# A nanobody against a Flavobacterium PrcB family protein

The target is a protease complex subunit of the PrcB family from Flavobacterium, possibly a single domain of it. The site consists mostly of loops, with contributions from a strand and a helix.

Target sequence: MKQIITILSILLLLTSCSNDEQEETAVTFSVIAQDDQFNGDYNNPKINLVINNEAEWNTLKEKMSSYSVSTLKETEIDFTKYQIIAVFDEIRMSSGYSIEVTKVAENEHNRFVQIENFNPGGLSSIITQPFQIIKVSRSAKTVVFQQ

Starting nanobody: QVQLVESGGGLVQAGDSLRLSCAASGRTFSDYMMGWFRQALGKEREFVAVIFPKSGSTYYTDSVKGRFTISRDNAKNTVYLQMNSLKPEDTAVYYCARFDEPDPKGRYFLDVGLYWGQGTQVTVSS

A model of the two together, with the target as the first chain:
């Protein structure tokens, strides 16, 4: 009886260890900003950023217009506890585009950030650059963007 | 107060190049976003290209990307449109435009508050 139970328990542990690359844990994040007006110079590239310290965060904020800074829910971030992820679409010639992080998940090696672009219908012929900035727990894992 | 005069249009064959010029009158030319629009016979005027005043960033409608280049010379108050690999579909009256100042959010409207030139005809034969 005891040896059969022990063997079965060991077998269950062995089977659970065989697929480590497929085990992902969801990571909670909060949205700091989401808008389509980032700066007035329209010179920010289509890019995805991981911001791990105050100097990098200040560099991003310095690129923002006064309007876009006003959209930030938090301007001061404790980088001992958090990292910032910022995603930027290309320049668009109409309203109605958006970009957002829809999921953050991680395994033992990587943090995966799922990004989606949406066009729910433009109302105006204006020049835009959709962006989203999120706050997530600090991690040393390699961030992998998925679009 | 602003006057815009386009030049450099003409009749060319498919595959040819043309360079359009737009001479702007008035002060503070360098402060404004400038652009080119075009209107084919029986169609609405459409956006072609823009150039921003401060950054010099440029943006194009999809159908001209890689073929057309907008540039500006602030010392001459002039905007250019270099048009390469011209196609019959590029046949239109080309208008230079000066945009209005951006709104308080920094938005530029492509269809409201623009100042226009008289246009220059570009005809591309096959």
């Amino acid at each position: 009886m005891k040896q059969i139970i022990t063997i079965l328990s060991i077998l269950l542990l062995l089977t659970s260890c065989s697929n480590d690359e497929q085990e992902e844990t969801a990571v909670t994040f909060s949205v700091i900003a989401q808008d389509d007006q980032f700066n007035g110079d329209y010179n920010n590239p289509k890019i995805n950023l991981v911001i791990n310290n105050e100097a990098e965060w200040n560099t991003l904020k310095e690129k923002m217009s006064s309007y876009s800074v006003s959209t930030l829910k938090e301007t001061e971030i404790d980088f001992t506890k958090y990292q910032i992820i910022a995603v930027f679409d290309e320049i668009r010639m109409s309203s109605g585009y958006s970009i957002e992080v829809t999921k953050v998940a991680e395994n033992e090696h990587n943090r995966f950030v799922q990004i989606e672009n949406f066009n729910p219908g433009g109302l105006s012929s204006i020049i835009t650059q959709p962006f989203q900035i999120i706050k997530v727990s600090r991690s040393a894992k390699t961030v992998v963007f998925q679009q | 107060q602003v006057q815009l005069v386009e030049s450099g249009g003409g009749l060319v064959q498919a595959g040819d190049s043309l360079r359009l010029s737009c001479a702007a009158s008035g002060r503070t030319f360098s402060d404004y976003m400038m652009g080119w629009f075009r209107q084919a016979l029986g169609k609405e005027r459409e956006f072609v290209a823009v150039i921003f005043p401060k950054s010099g960033s440029t943006y194009y409608t999809d159908s001209v990307k890689g073929r057309f280049t907008i540039s500006r010379d602030n010392a001459k108050n002039t905007v250019y449109l270099q048009m390469n690999s011209l196609k019959p579909e590029d046949t239109a009256v080309y208008y230079c435009a000066r945009f209005d100042e951006p709104d308080p959010k920094g938005r530029y409207f492509l269809d409201v508050g623009l100042y226009w030139g008289q246009g220059t005809q570009v005809t591309v034969s096959s």

All structures and binding effects here are computed, and none has been measured. Numbering is sequential along each chain, not by an antibody scheme. Every change is made in the nanobody, and each design is compared with the parent sequence, the best so far.

## CDR3 and its neighbors

The first design changes proline 104 to phenylalanine and leucine 110 to glutamine. Pro104 has no lasting contact, while Leu110 lies against target Met93, Ser125 and Ile127 and shares a backbone hydrogen bond with Ser125. The pair is predicted to diminish binding sharply, and no reliable complex emerges. Polar glutamine may suit this greasy patch poorly.

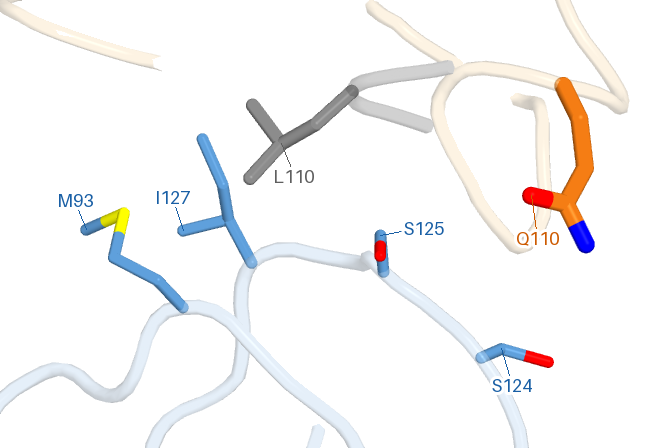
Leucine 110 to glutamine, overlaid on the parent pose near target Met93, Ser125 and Ile127, with the old side chain gray, the new orange and the target blue. These views use one predicted model apiece and draw its polar contacts as dashes; only those that persist from model to model count as bonds in the text.

Next come serine 57 to lysine, lysine 105 to asparagine and tyrosine 108 to lysine. Ser57 hydrogen-bonds to the target's Tyr42 backbone, Lys105 touches target Tyr67, and Tyr108 meets target Tyr42 and Ile127, pairing backbones with the latter. Predicted binding diminishes greatly, leaving the pose uncertain. Replacing Tyr108's ring with a charge is one plausible cause.

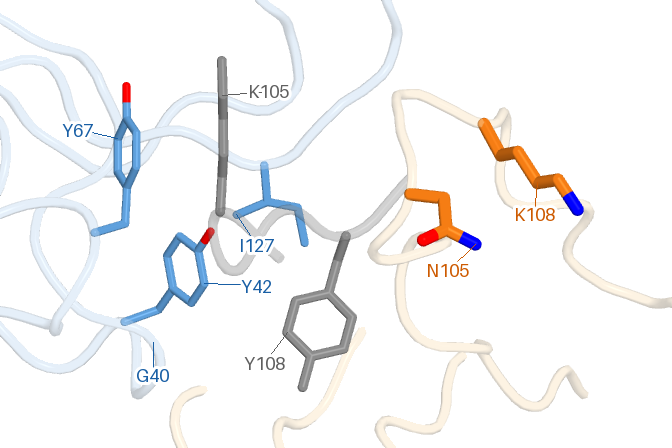
Tyrosine 108 to lysine and lysine 105 to asparagine, overlaid on the parent pose near target Tyr42, Tyr67 and Ile127.

Another design takes proline 104 to tryptophan and phenylalanine 109 to serine, replacing a ring that rests on target Ile126. This is predicted to boost binding, and it becomes the parent sequence. Trp104 reaches target Tyr67, Ser109 only grazes target Ser125 and Ile126, and Gly106 gains a backbone hydrogen bond to target Gln37. The new aromatic contact may contribute.

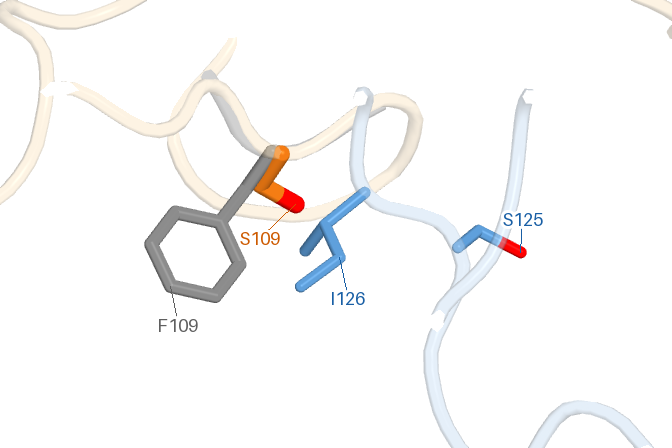
Phenylalanine 109 to serine beside target Ser125 and Ile126.

## Around target Tyr42 and Ile127

Phenylalanine 52 to isoleucine, serine 57 to isoleucine and arginine 107 to leucine come together. Phe52 spans target Tyr42 and Ile127, Ser57 bonds to Tyr42's backbone, and Arg107 touches target Gln37 and Ile126. They are predicted to diminish binding severely. Leu107 keeps those neighbors, but Ile52 misses Ile127 and Ile57 trades the hydrogen bond for contact with target Asn43. Either loss could matter.

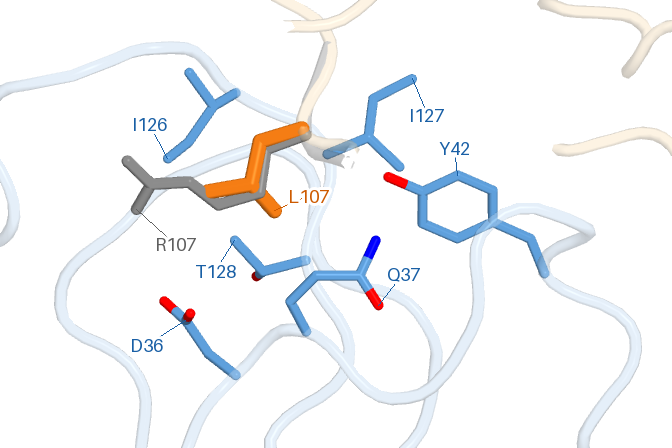
Arginine 107 to leucine near target Asp36, Gln37 and Ile126.

The next design changes phenylalanine 52 to aspartate, glycine 106 to threonine and leucine 110 to proline. Besides the Phe52 and Leu110 contacts, this involves Gly106's backbone bonds to target Gln37 and Tyr42. Modelled binding is greatly diminished, with no dependable pose. Aspartate brings charge to a nonpolar surface, threonine restricts the loop, and proline cannot donate a backbone hydrogen bond, so all are suspects.

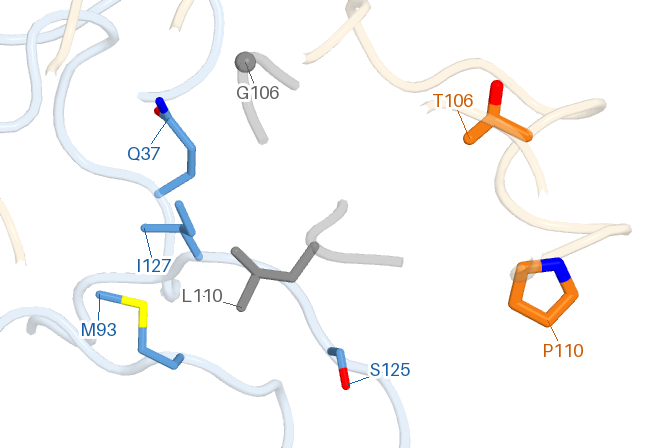
Leucine 110 to proline and glycine 106 to threonine, overlaid on the parent pose near target Gln37, Met93, Ser125 and Ile127.

Tyrosine 108 to glutamate and serine 109 to arginine replace the ring against target Tyr42 and its lightly engaged neighbor. The prediction is for much diminished binding, again without a trustworthy complex. As with lysine, a charge at 108 may be a poor substitute for aromatic packing, though neither is tested alone.

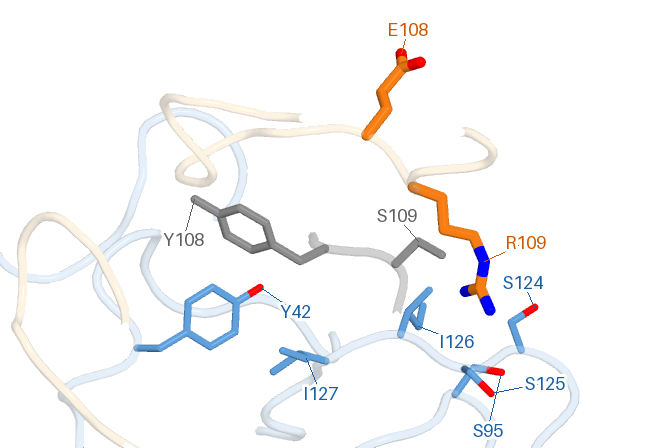
Tyrosine 108 to glutamate and serine 109 to arginine, overlaid on the parent pose near target Tyr42, Ile126 and Ile127.

Now consider methionine 33 to valine, proline 53 to alanine and tyrosine 59 to phenylalanine. Met33 touches target Ile127, Pro53 has no regular partner, and Tyr59 contacts target Ile91 and bonds to the target's Tyr42 backbone. The combination is predicted to boost binding and becomes the parent sequence. Val33 and Ala53 make no persistent contact, while Phe59 gives up the bond and covers target Ile91 and Met93. Val50 now meets target Ile127, and Lys105 forms salt bridges with target Asp35 and Asp36, suggesting a broader resettling.

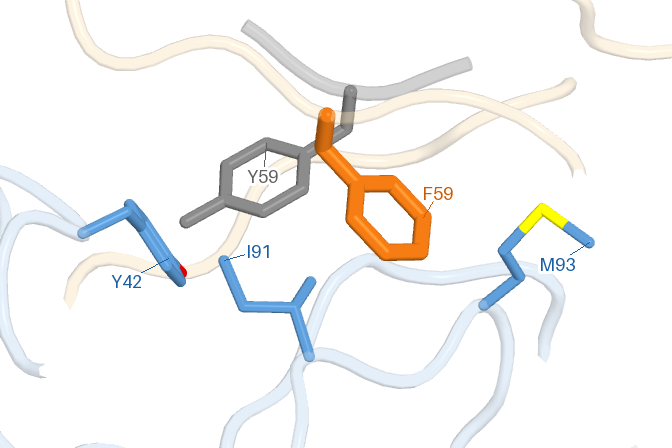
Tyrosine 59 to phenylalanine beside target Tyr42, Ile91 and Met93.

## The target's loops and helix

Serine 109 to threonine, leucine 110 to asparagine and aspartate 111 to tyrosine alter Leu110's nonpolar contact and two neighbors that skim target Ser125. A large drop in binding is predicted. Thr109 and Tyr111 remain peripheral, while Asn110 loses target Met93, Ile127 and the Ser125 backbone bond. Gly106's bond to target Tyr42 also goes. Asparagine is probably too polar for this patch.

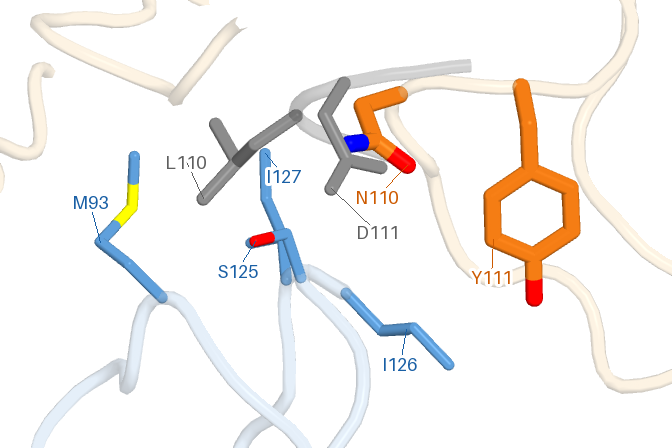
Leucine 110 to asparagine and aspartate 111 to tyrosine near target Met93, Ser125 and Ile127.

The following design combines serine 55 to tyrosine, phenylalanine 99 to threonine and aspartate 111 to glutamate. Ser55 sits against target Asp41 and Asn43, bonding to Asp41's backbone; Phe99 and Asp111 brush target Ile127 and Ser125, respectively. Binding is predicted to diminish. Glu111 reaches target Ser124 and Ser125, but Tyr55 lacks the hydrogen bond, and both Thr99 and Val50 are off Ile127. These losses may outweigh the gain.

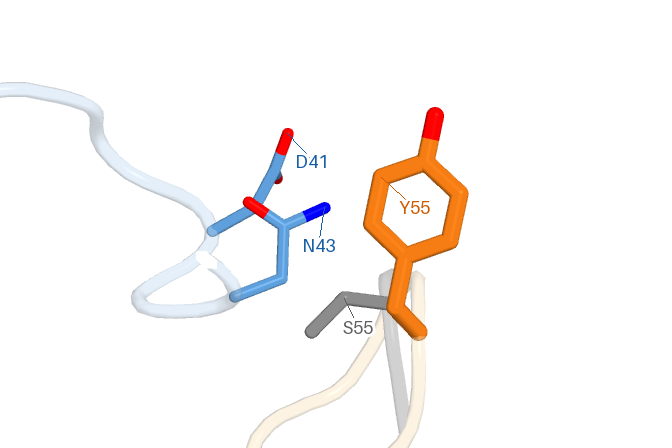
Serine 55 to tyrosine beside target Asp41 and Asn43.

Phenylalanine 59 to tyrosine, tryptophan 104 to serine and lysine 105 to arginine involve the contacts with target Ile91, Met93 and Tyr67, plus Lys105's salt bridges. Predicted binding hardly moves, so the parent stays. Ser104 leaves Tyr67 and Arg105 loses the bridges, while Tyr59 regains its bond to target Tyr42. Gains may offset losses, or the lost contacts may count for little.

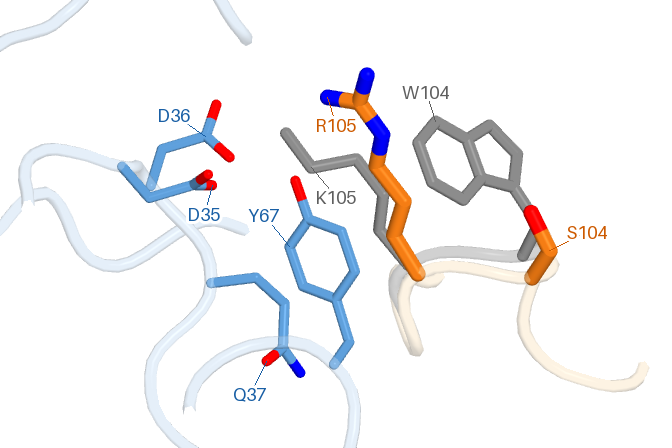
Lysine 105 to arginine and tryptophan 104 to serine near target Asp35, Asp36 and Tyr67.

Leucine 110 to tryptophan is a lone change at the residue covering target Met93, Ser125 and Ile127. It is predicted to diminish binding. Trp110 keeps Met93 and the Ser125 backbone bond but touches target Ile126 instead of Ile127, and Lys105 loses its bridge to target Asp36. Shape apparently matters here as well as hydrophobicity.

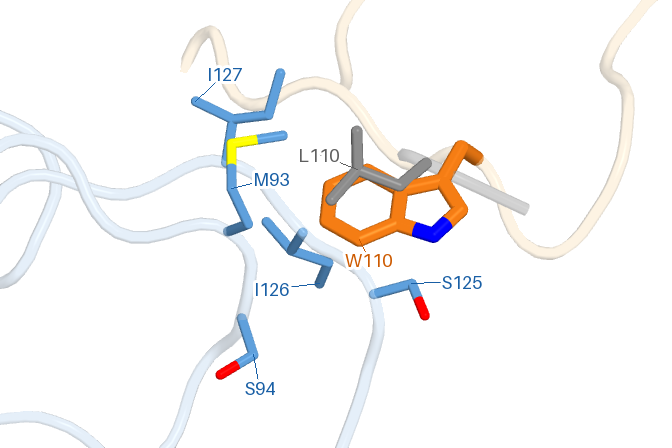
Leucine 110 to tryptophan among target Met93, Ser125, Ile126 and Ile127.

Serine 55 to arginine and phenylalanine 99 to isoleucine revisit the residues bonding to target Asp41 and brushing target Ile127. Computed binding diminishes. Arg55 touches Asp41 without a salt bridge or the backbone bond, and Ile99 makes no stable contact. A small hydroxyl may fit best at 55, although both of its replacements coincide with losing Phe99.

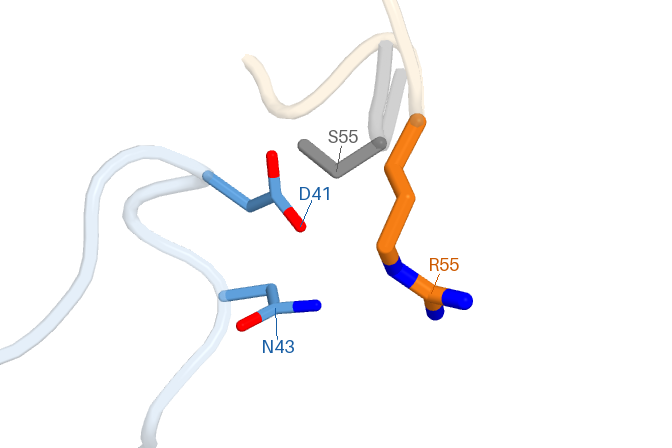
Serine 55 to arginine beside target Asp41 and Asn43.

## The aromatic positions and CDR3

Phenylalanine 52 to valine, tryptophan 104 to phenylalanine and serine 109 to tryptophan change residues facing target Tyr42 and Ile127, Tyr67, and Ile126, respectively. They are expected to diminish binding markedly. Trp109 lies on target Ser124 and Ile126, Phe104 misses Tyr67, and Val52 retains only Tyr42. Like isoleucine, valine seems too short to span Tyr42 and Ile127.

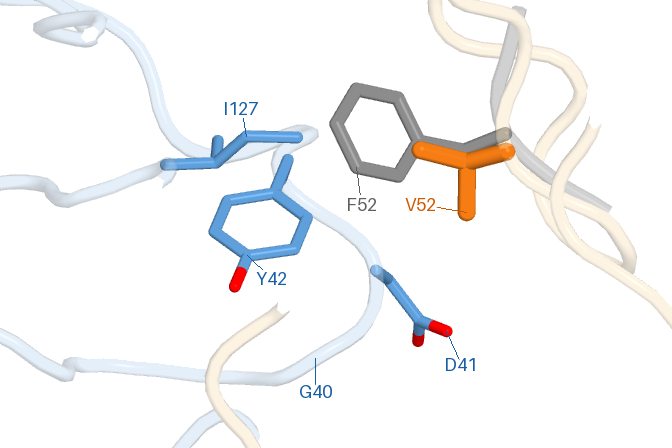
Phenylalanine 52 to valine near target Tyr42 and Ile127.

Serine 57 to glutamine and phenylalanine 59 to methionine replace the hydrogen bond to target Tyr42 and the ring on target Ile91 and Met93. Predicted binding is about the same, and the parent is retained. Gln57 rests against Tyr42, while Gly106 and Tyr108 lose hold of it. Met59 keeps both partners and adds target Ile127, perhaps compensating.

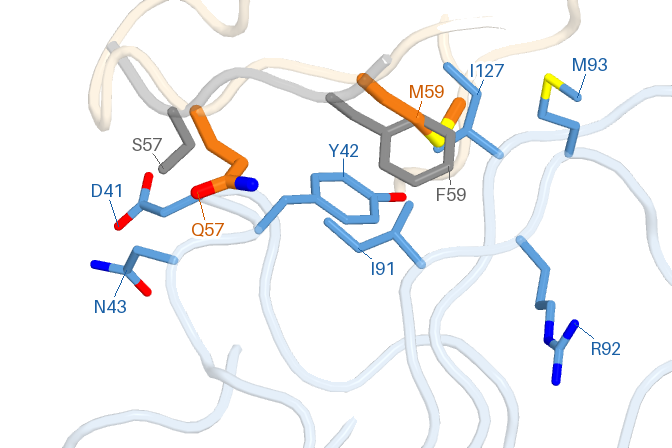
Phenylalanine 59 to methionine and serine 57 to glutamine near target Tyr42, Ile91, Met93 and Ile127.

Next are arginine 107 to histidine and serine 109 to tyrosine. In this parent, Arg107 bridges to target Asp36 and touches target Gln37 and Ile126, which Ser109 also grazes. No real shift in binding is predicted, and neither is kept. His107 hydrogen-bonds to Asp36, Tyr109 leans on Ile126, and Lys105's salt bridges disappear, suggesting that those charge pairs are replaceable.

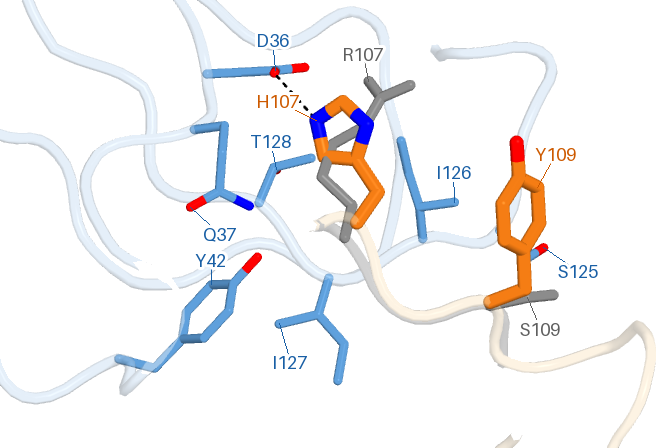
Arginine 107 to histidine and serine 109 to tyrosine near target Asp36, Gln37 and Ile126.

Phenylalanine 59 to tryptophan and aspartate 103 to tryptophan enlarge the ring on target Ile91 and Met93 and a residue skimming target Ile126. The pair is predicted to diminish binding. Trp59 keeps its partners and Trp103 brushes target Gly40 and Asp41, but Trp104 leaves target Tyr67 and Lys105 leaves target Asp35. The added bulk may displace CDR3.

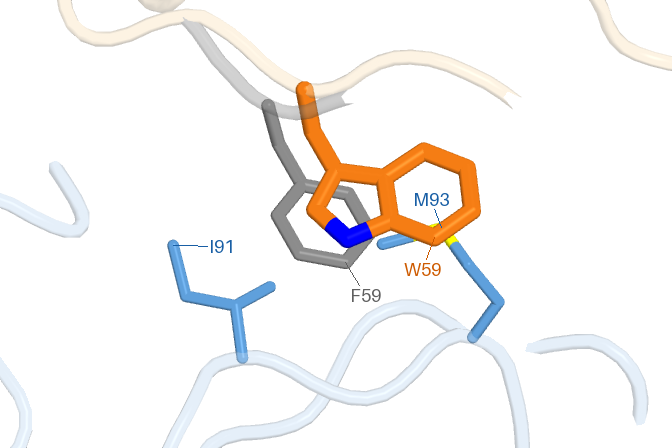
Phenylalanine 59 to tryptophan beside target Ile91 and Met93.

Aspartate 100 to glycine changes a residue with no consistent target contact. It is predicted to boost binding and is carried forward. Gly100 makes no steady contact either, and Gly106 loses its bond to target Tyr42, so the contacts do not explain the result. Added loop flexibility or less negative charge near the target's aspartates might.

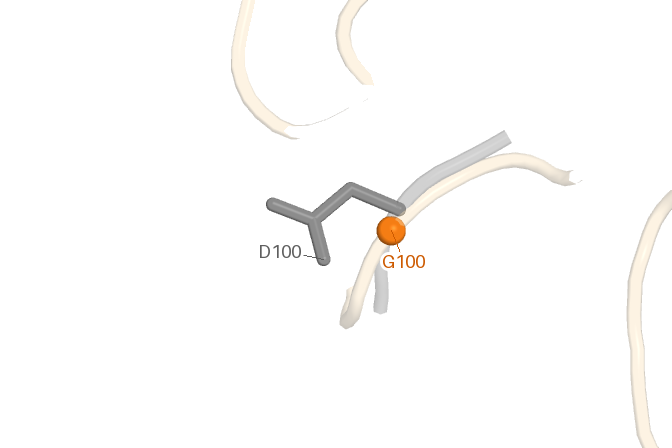
Aspartate 100 to glycine, with no target residue close enough to show.

## What the target asks of a binder

This last design is the best overall, with a confidently modelled interface and far better predicted binding than the start. It carries Val33, Ala53, Phe59, Gly100, Trp104 and Ser109.

Final sequence: QVQLVESGGGLVQAGDSLRLSCAASGRTFSDYVMGWFRQALGKEREFVAVIFAKSGSTFYTDSVKGRFTISRDNAKNTVYLQMNSLKPEDTAVYYCARFGEPDWKGRYSLDVGLYWGQGTQVTVSS

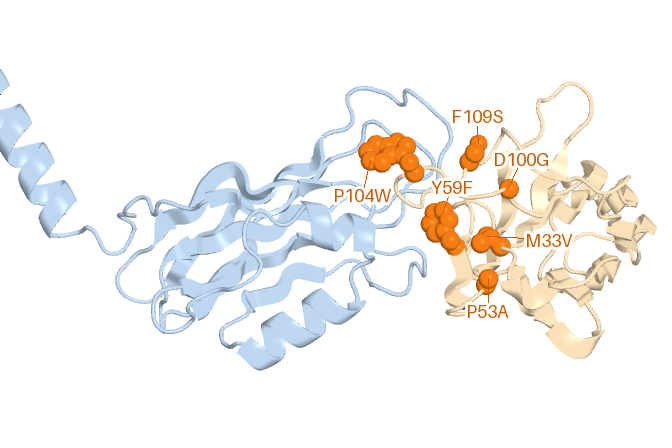
The final complex, with the target pale blue, the nanobody pale orange and the changed side chains as orange spheres.

The predictions favor nonpolar cover for target Tyr42, Ile91, Met93 and Ile127: rings at nanobody positions 52 and 108, leucine at 110, and phenylalanine, tyrosine or methionine at 59, supported by Phe47, Val50 and Phe99. They also favor keeping the backbone bonds from Tyr108 and Leu110 to target Ile127 and Ser125, serine at 55 against target Asp41, and glycine at 100.

Trp104 on target Tyr67 and the salt bridges from Lys105 and Arg107 to the target's aspartates appear more negotiable, as do positions 57 and 109. Avoid polar residues, proline or tryptophan at 110, charge at 108, smaller side chains at 52 and bulk at 55. Only the changes to Trp110 and Gly100 are tested alone, so the other preferences are inferred from combinations.